Mutating a minibinder against a bacterial PAPS reductase/FAD synthetase

The target, a bacterial 3'-phosphoadenosine 5'-phosphosulfate sulfotransferase (PAPS reductase)/FAD synthetase, possibly a single domain: MPIMVSYGAGTNSTSMLVEMVRRGEHVDVITFADTGGEGDWTYRYLTMFSEWLVAHGMPAITIVRKGGIPETLEQNCLRMKMLPSVAYGWKSCSLKFKVEPQEKFANNWQPAKDAWAAGEKVIKCIGYDAGEPQRAKFDEDKKYKWRYPLIEWDMGRDECIESIRAAGLPLPGKSSCFFCPNSKIPEILALPPELKLRAIEMEANADLTSIAGLGRRWKWADLLRSHEQQMDMFDQPADMPCGCYDGE

The starting 89-residue minibinder: NLFEEYRKKFDELYEEALENEDMEIEEFDDRQEEIMYEFHRKFVEKDKKGEVSEEDIEEFYDVVDEAHEKFAETAKKRFPGLMALANNN

The two are predicted to dock like this:
Amino acid sequence: MPIMVSYGAGTNSTSMLVEMVRRGEHVDVITFADTGGEGDWTYRYLTMFSEWLVAHGMPAITIVRKGGIPETLEQNCLRMKMLPSVAYGWKSCSLKFKVEPQEKFANNWQPAKDAWAAGEKVIKCIGYDAGEPQRAKFDEDKKYKWRYPLIEWDMGRDECIESIRAAGLPLPGKSSCFFCPNSKIPEILALPPELKLRAIEMEANADLTSIAGLGRRWKWADLLRSHEQQMDMFDQPADMPCGCYDGE
Amino acid sequence: NLFEEYRKKFDELYEEALENEDMEIEEFDDRQEEIMYEFHRKFVEKDKKGEVSEEDIEEFYDVVDEAHEKFAETAKKRFPGLMALANNN
Repeated sequence: MPIMVSYGAGTNSTSMLVEMVRRGEHVDVITFADTGGEGDWTYRYLTMFSEWLVAHGMPAITIVRKGGIPETLEQNCLRMKMLPSVAYGWKSCSLKFKVEPQEKFANNWQPAKDAWAAGEKVIKCIGYDAGEPQRAKFDEDKKYKWRYPLIEWDMGRDECIESIRAAGLPLPGKSSCFFCPNSKIPEILALPPELKLRAIEMEANADLTSIAGLGRRWKWADLLRSHEQQMDMFDQPADMPCGCYDGE
Repeated sequence: NLFEEYRKKFDELYEEALENEDMEIEEFDDRQEEIMYEFHRKFVEKDKKGEVSEEDIEEFYDVVDEAHEKFAETAKKRFPGLMALANNN
């Protein structure tokens, strides 16, 4: 049975592959679904980690993208004049830009096709950690045997971090789109200026911008402008604390 | 009305997805996207004519949220293993 690893460029899936190397486990292919909206740190990490994997007897990371000619999630939203929180809601963008490209790759991957033609299944490794074992509810379907190595090895987040560091690797950064509707306010404020500008361009381009934004009923542009005003007040000799409100 | 029309279109898709064992995730998702795009476009047309109230905006997001919730629930029933790929970090 061929062995596929789904790589998410986060702590869990990174540690899963590091441990598979340490334990001498065989892997036939490693896929990463590229939405086009990752921060530069994630793409740099992918390049470095792919080289590390090859140096340790693993396949290089295979990048998969939606469609034959990639339209990124950002480009799709700009063309449609829609915001991700409307077009895909809170999770459906992962179905289109992560699940579908990986499934399409598997359906056209010769070792998988050969296995299915022979009446065998494909093993899919998923980086759910031992801290949330309830997420690993499904073991097998028509095409796949689903495997959760971190749960098998009783590895939670702390163990995953330790495993990556023990391998001499840096920890991966945040692995989500820079315009994600689920972004927390501190994460939005910490974006590089160029990503902030791209995000508010998506917001300004959408047809419902008069009272709607990336936060649906509020605009990231307003948040970023308000934060800039708070920084000005904080830098003045007034002793008033910044009035951060966490209920938006 | 517009909201009832599109709730029905979404519900018909989800019902079909549950009954048609041959529907793959890509087709299911593409049809969801097409219905959502059409719904958004028609709502925007009303907004451009000045025909959208605050209550209409609330109803628009209610339809959007209901559709995405039902889409996710239907996907979990039809493609339960594949849902692991959606949140894999």

Binder helix 2 lay against target Met80, Met82, Lys96 and Glu100, while helix 3 reached Val86, Arg216 and Arg217. Helix 4 and the tail ran past target Ile126, Tyr128 and Trp146 toward Ser6. All structures here were computed, and every verdict on binding came from prediction, not experiment. Each step was compared with the baseline, the best design so far.

1. Binder tyrosine 37 went to leucine, histidine 68 to valine and alanine 86 to tryptophan. Tyr37 had touched target Met80 and Met82, while His68 and Ala86 hydrogen-bonded to target Val86/Gly89 and Ser94, respectively. The design ranked worse. Trp86 reached target Leu95 and Val99, but Leu37 lost Met80 and valine could not replace histidine's hydrogen bonds, a plausible cost.

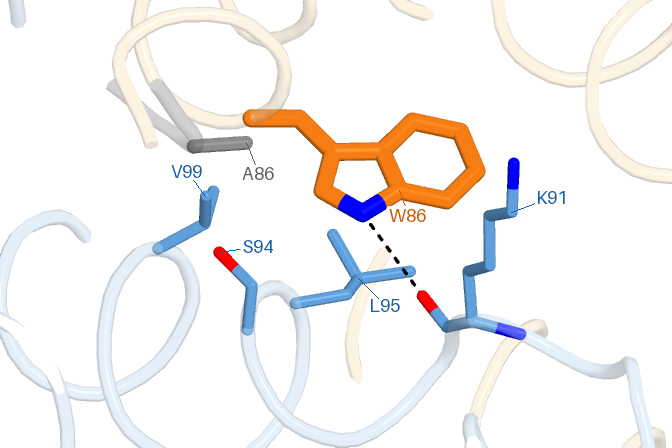
Alanine 86 to tryptophan near target Ser94, Leu95 and Val99, with the old side chain gray, the new orange and the target blue. In every panel, a dashed line is a polar contact in that particular model; the description keeps to bonds found in a majority of the models.

2. Tyrosine 61, against target Arg216 and Arg217, became tryptophan; glutamate 73, without a lasting contact, became lysine; and alanine 84, against target Ile126 and Tyr128, became lysine. The ranking hardly moved. Trp61 shifted to target Ser210 and Ile211, and Lys84 reached Tyr148 and Arg135, perhaps offsetting hydrogen bonds lost by binder Asn87 and Asn88.

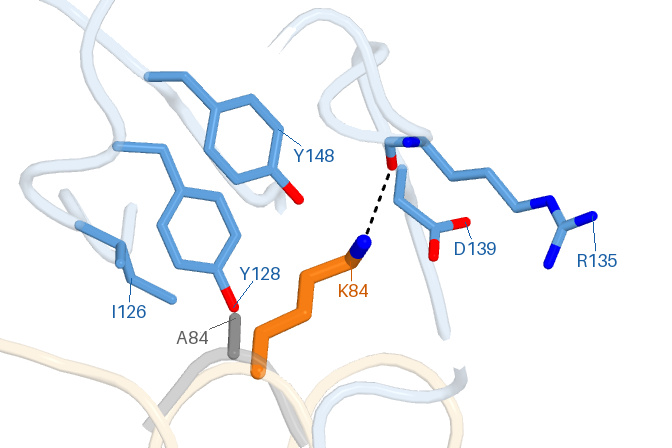
Alanine 84 to lysine near target Tyr128, Arg135 and Tyr148.

3. Leucine 82 changed to methionine and leucine 85 to phenylalanine; both had touched target Val99 and Trp146. This ranked about level. Met82 left Trp146 while Phe85 added target Ser6 and Ile126, suggesting that this patch tolerated different hydrophobic shapes.

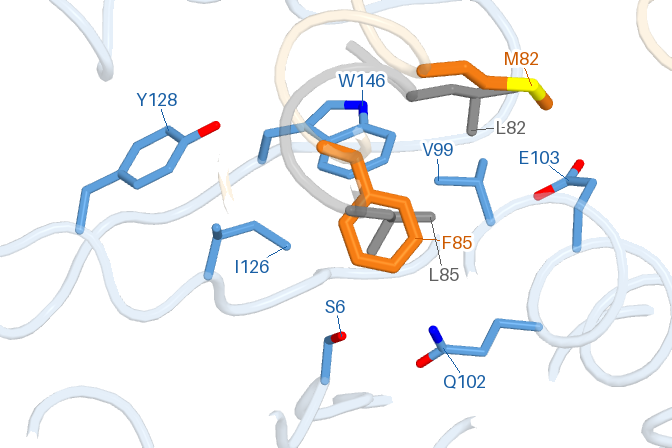
Leucine 82 to methionine and leucine 85 to phenylalanine near target Val99 and Trp146.

4. This step took tyrosine 37 to arginine, valine 44 to threonine and glutamate 54 to arginine. They had, respectively, contacted the target methionines, grazed Asp207 and paired with Arg217. It ranked worse. Arg37 kept only Met80, and Arg54 lost the salt bridge, as expected for two positive charges.

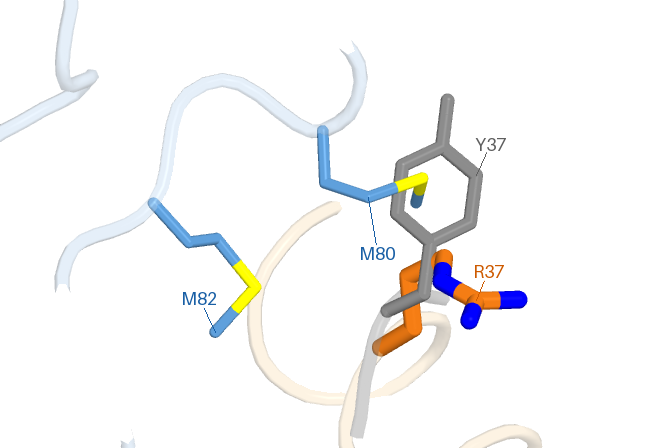
Tyrosine 37 to arginine beside target Met80 and Met82.

5. The mutations were isoleucine 57 to phenylalanine, glycine 81 to isoleucine and leucine 85 to arginine. Ile57 had met target Arg217, Gly81 skimmed Phe138, and Leu85 touched Val99, Lys124 and Trp146. A worse ranking followed, with a shifted pose. Phe57 moved to target Leu208 and Ile81 filled in against Phe138, but Arg85 sat near Lys124, where repulsion probably hurt.

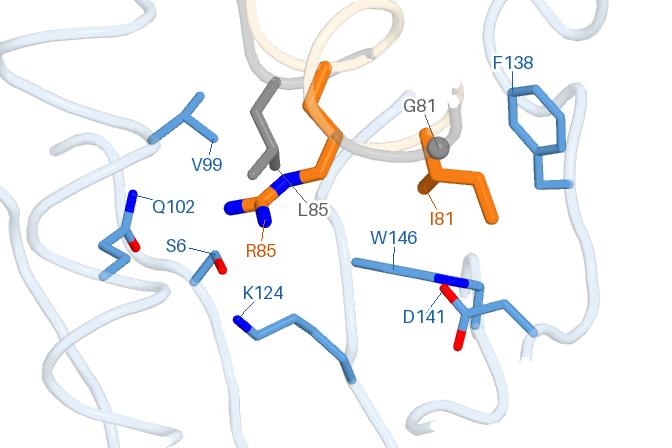
Leucine 85 to arginine and glycine 81 to isoleucine near target Lys124, Phe138 and Trp146, with the old binder overlaid on the new pose.

6. Aspartate 47 and aspartate 65 each became tryptophan, and alanine 86 became tyrosine. Asp47 had no stable partner, Asp65 paired with target Arg216, and Ala86 bonded to Ser94. The result ranked far worse. Trp47 reached target Thr209 and Tyr86 met Leu95, apparently poor compensation for losing both the salt bridge and the hydrogen bond.

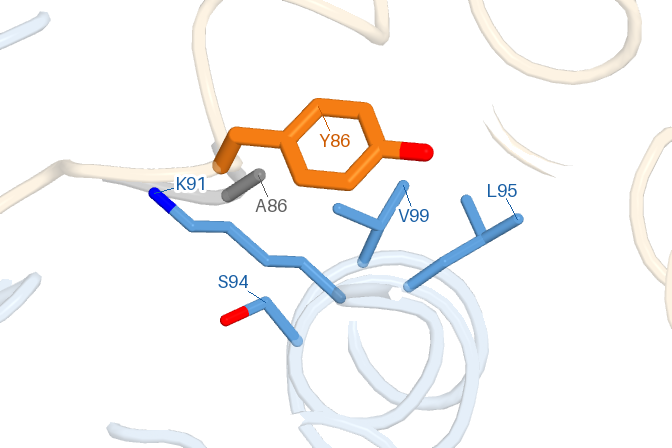
Alanine 86 to tyrosine near target Ser94 and Leu95.

7. Glutamate 26, against the like-charged target Glu100, went to isoleucine, and asparagine 87, whose backbone bonded to target Arg135, went to aspartate. The pair ranked worse. Ile26 removed the apparent repulsion and Asp87 formed a salt bridge with Arg135, so the contacts did not explain this.

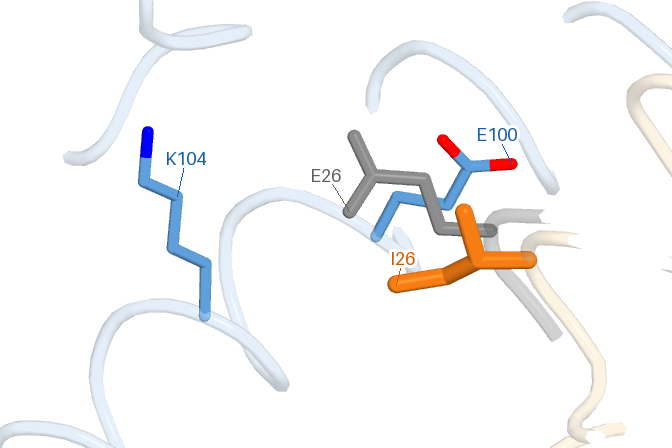
Glutamate 26 to isoleucine near target Glu100 and Lys104.

8. Isoleucine 57 became valine, leucine 82 lysine and asparagine 88 aspartate. Their target partners had included Arg217, Trp146 and Ser6, respectively. The baseline held, as this ranked worse. Lys82 paired with target Glu103 but left Trp146, and Val57 lost Arg217. Asp88 lost the bond to Ser6's backbone, plausibly because aspartate lacks an amide donor.

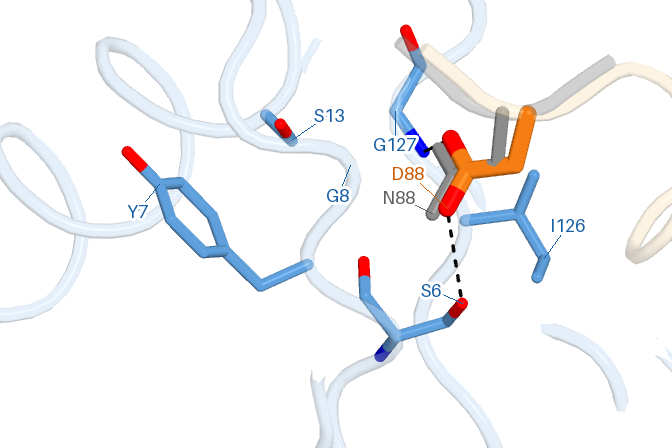
Asparagine 88 to aspartate near target Ser6, Ile126 and Gly127.

9. Tyrosine 37, on the target methionines, became glutamate; alanine 84, on Ile126 and Tyr128, became leucine; and alanine 86, bonded to Ser94, became serine. This ranked better, and all three were carried forward as the baseline. Glu37 retained both methionines, and Ser86 only brushed Ser94. Leu84 kept its backbone bond to target Tyr128 and added Phe138 and Trp146. That aromatic patch should suit leucine, though no mutation was isolated.

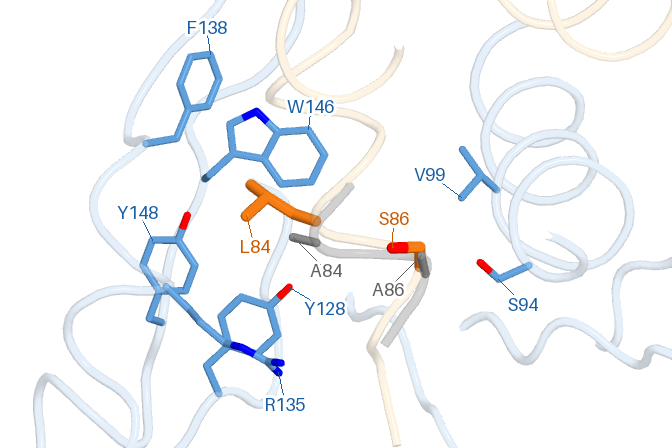
Alanine 84 to leucine and alanine 86 to serine near target Ser94, Tyr128, Phe138 and Trp146.

10. Glutamate 54, paired with target Arg217, went to aspartate; phenylalanine 71, on Ser92 and Leu95, to methionine; and leucine 84, in the aromatic patch, back to alanine. The ranking was essentially unchanged. Asp54 and Met71 made only faint contact, and Ala84 settled on target Ile126 and Tyr128. Binder Leu82 regained target Trp146, possibly compensating, so Leu84 did not appear indispensable.

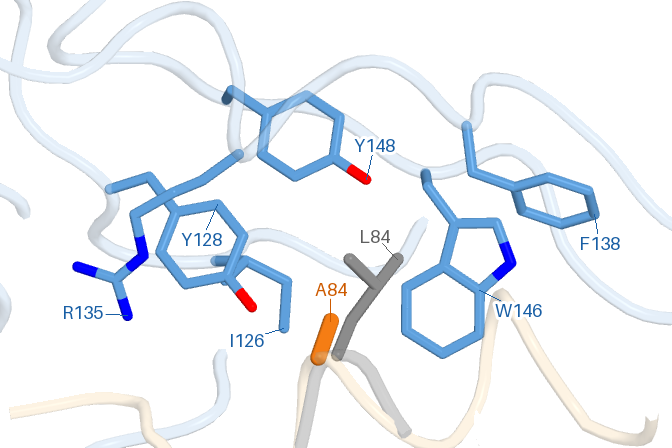
Leucine 84 to alanine near target Ile126, Tyr128, Phe138 and Trp146.

11. Aspartate 29 and aspartate 47 each changed to tyrosine, and phenylalanine 60 to valine. They had engaged target Lys96, Thr209 and Val86, respectively. This combination ranked worse. Tyr47 bonded to target Ser210, but Tyr29 gave up the Lys96 salt bridge and Val60 fell short of Val86; either loss could have mattered.

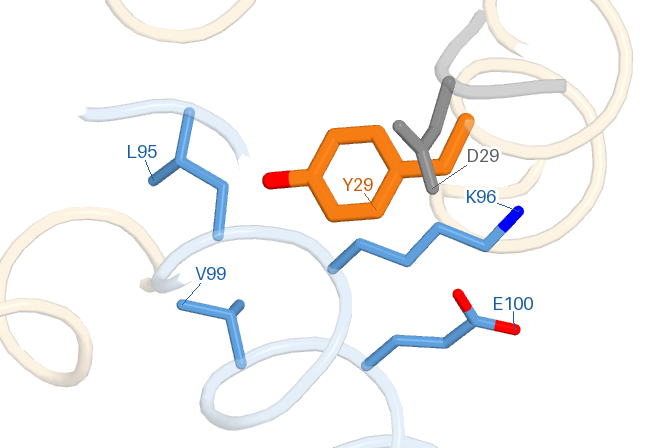
Aspartate 29 to tyrosine near target Leu95, Lys96 and Glu100.

12. Isoleucine 57, on target Arg217, became leucine, while proline 80 and glycine 81, both by target Phe138, became aspartate and glutamate. The design ranked far worse. Leu57 moved to target Ile211. Both acids lay against Phe138, with Glu81 near target Asp141, probably an unfavorable home for negative charge.

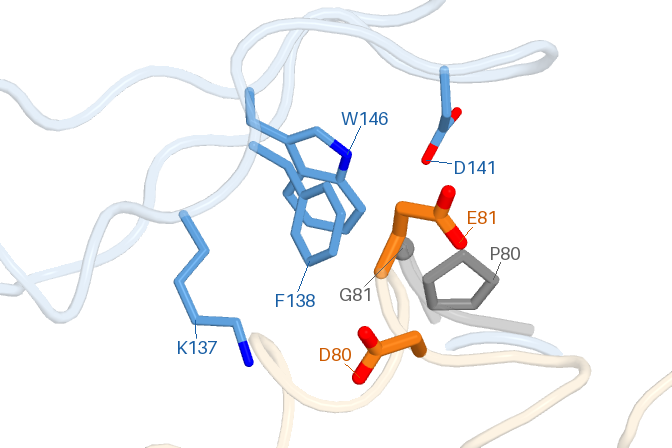
Proline 80 to aspartate and glycine 81 to glutamate near target Phe138 and Asp141.

13. Histidine 40 went to glutamine and methionine 83 to leucine. His40 had touched target Met82 and bonded to Asp207's backbone, while Met83 touched Leu95. Together they ranked worse. Leu83 kept its partner, but Gln40 bonded to target Lys81 instead. Binder Asp30 lost its bridge to target Lys96, hinting at a disturbed helix 2.

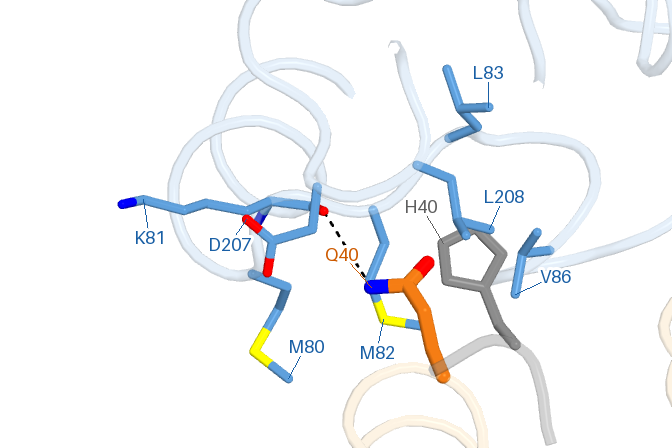
Histidine 40 to glutamine near target Lys81, Met82 and Asp207.

14. Phenylalanine 71, on target Ser92 and Leu95, became methionine, and alanine 72, without a persistent contact, became valine. The pair ranked better, and both joined the baseline. Met71 touched only lightly, while Val72 rested against Ser92. Since Met71 had also appeared in the neutral step 10, valine was the likelier contributor, though untested alone.

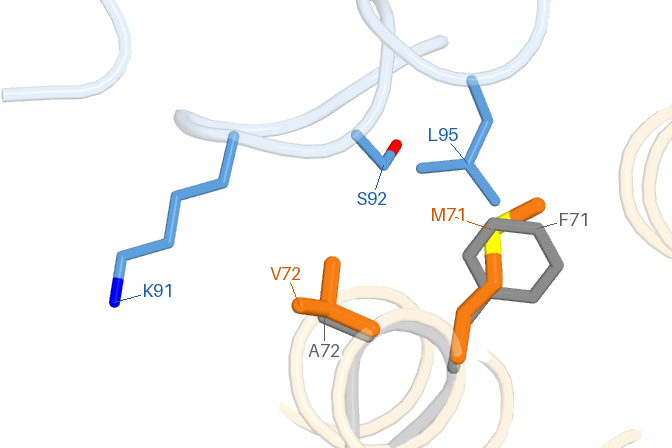
Phenylalanine 71 to methionine and alanine 72 to valine near target Ser92 and Leu95.

15. Isoleucine 25 changed to alanine, glutamate 37 to isoleucine and asparagine 88 to phenylalanine. Ile25 had touched target Leu95, Glu37 the methionines, and Asn88 had bonded to Ser6 and Gly127. This ranked far worse. Ile37 kept its partners, but Ala25 lost Leu95. Phe88 touched more of the target yet lost the hydrogen bonds, which likely mattered more.

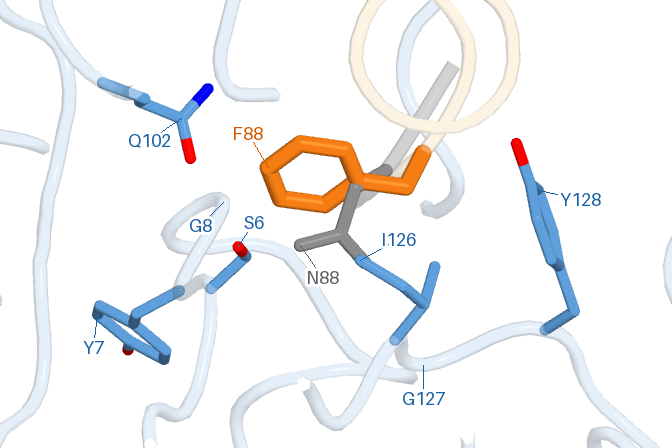
Asparagine 88 to phenylalanine near target Ser6, Gly127 and Tyr128.

16. Tyrosine 61, against target Arg216 and Arg217, became glutamate, and proline 80, on target Phe138, became glutamine. The ranking was far worse. Gln80 stayed on Phe138, and Glu61 paired with Arg217 but left Arg216. A salt bridge may not have replaced a broad ring, or proline's rigidity may have been missed.

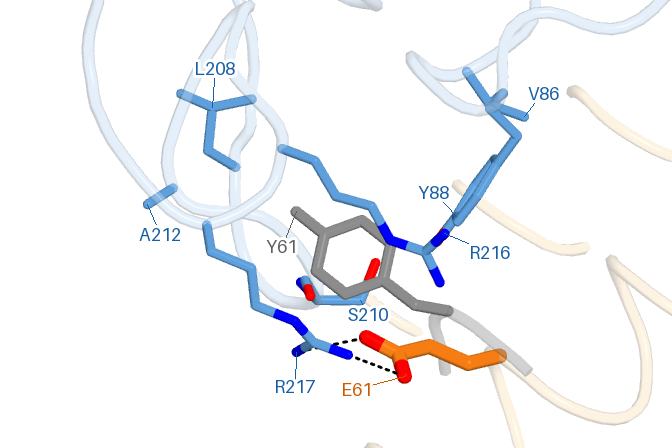
Tyrosine 61 to glutamate near target Arg216 and Arg217.

17. Glutamate 26, beside target Glu100, went to leucine, and glutamate 37, on the target methionines, returned to tyrosine. These ranked far worse. Both kept their neighbors, but binder Glu33 lost its bridge to target Arg79. Removing acids may have weakened helix 2's attraction to this partly basic surface.

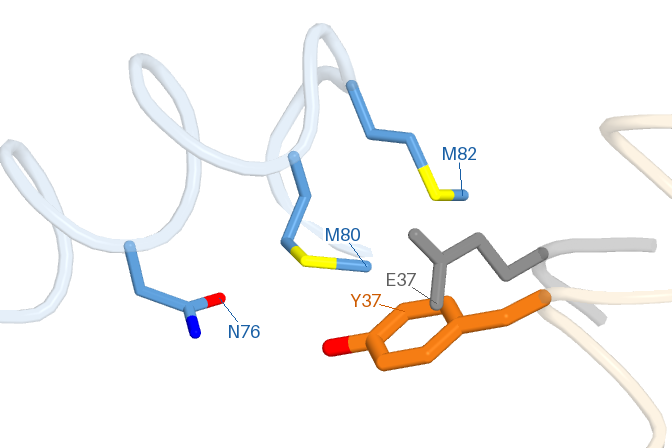
Glutamate 37 to tyrosine near target Asn76, Met80 and Met82.

18. Glutamate 26 became isoleucine, valine 72 methionine and leucine 84 lysine. They had contacted target Glu100, Ser92 and the aromatic patch, respectively. The design ranked far worse. Ile26 added target Lys104, Met72 lost Ser92, and Lys84 traded Trp146 for Tyr148 and Arg135. Lys84 had been tolerated in step 2, so suspicion fell more on the other mutations.

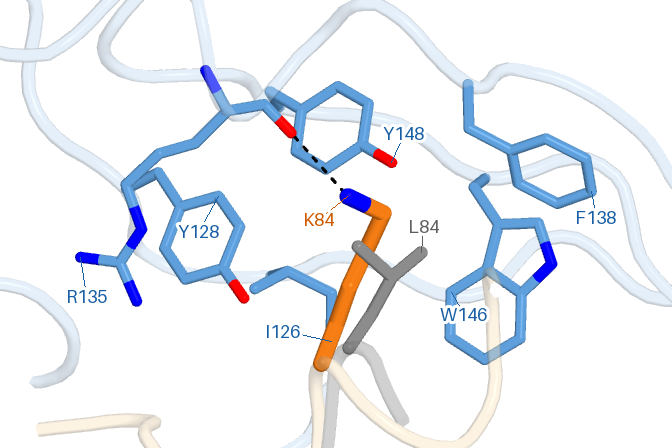
Leucine 84 to lysine near target Tyr128, Phe138, Trp146 and Tyr148.

The best design came from step 14 and combined Glu37, Met71, Val72, Leu84 and Ser86. It ranked far better than the start, with a confidently predicted interface. Its sequence: NLFEEYRKKFDELYEEALENEDMEIEEFDDRQEEIMEEFHRKFVEKDKKGEVSEEDIEEFYDVVDEAHEKMVETAKKRFPGLMLLSNNN

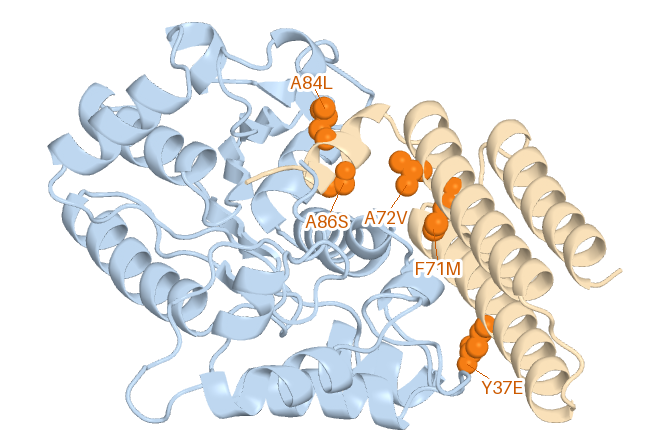
The final complex, with the target pale blue, the binder pale orange and side chains differing from the start as orange spheres.

The predictions favored an acidic helix 2, with binder Asp29, Asp30 and Glu33 facing target Lys96, and Glu37 over the methionines. Every design replacing Glu26 with a hydrophobic residue ranked worse, despite its like-charged neighbor. On helix 3, they favored acids at 54 and 65 for the target arginines, Ile57, aromatics at 60 and 61, a hydrogen-bonding His68 and a compact Val72. Farther along, they favored Pro80 and Gly81, hydrophobic side chains at 82 and 85, a small residue at 86 and an amide at 88; leucine suited the more tolerant position 84.

Designs fared worse with acids at 80 and 81, arginine at 54 or 85, or rings at 86 or 88. Because mutations always came in groups, these preferences remained inferences about predicted binding.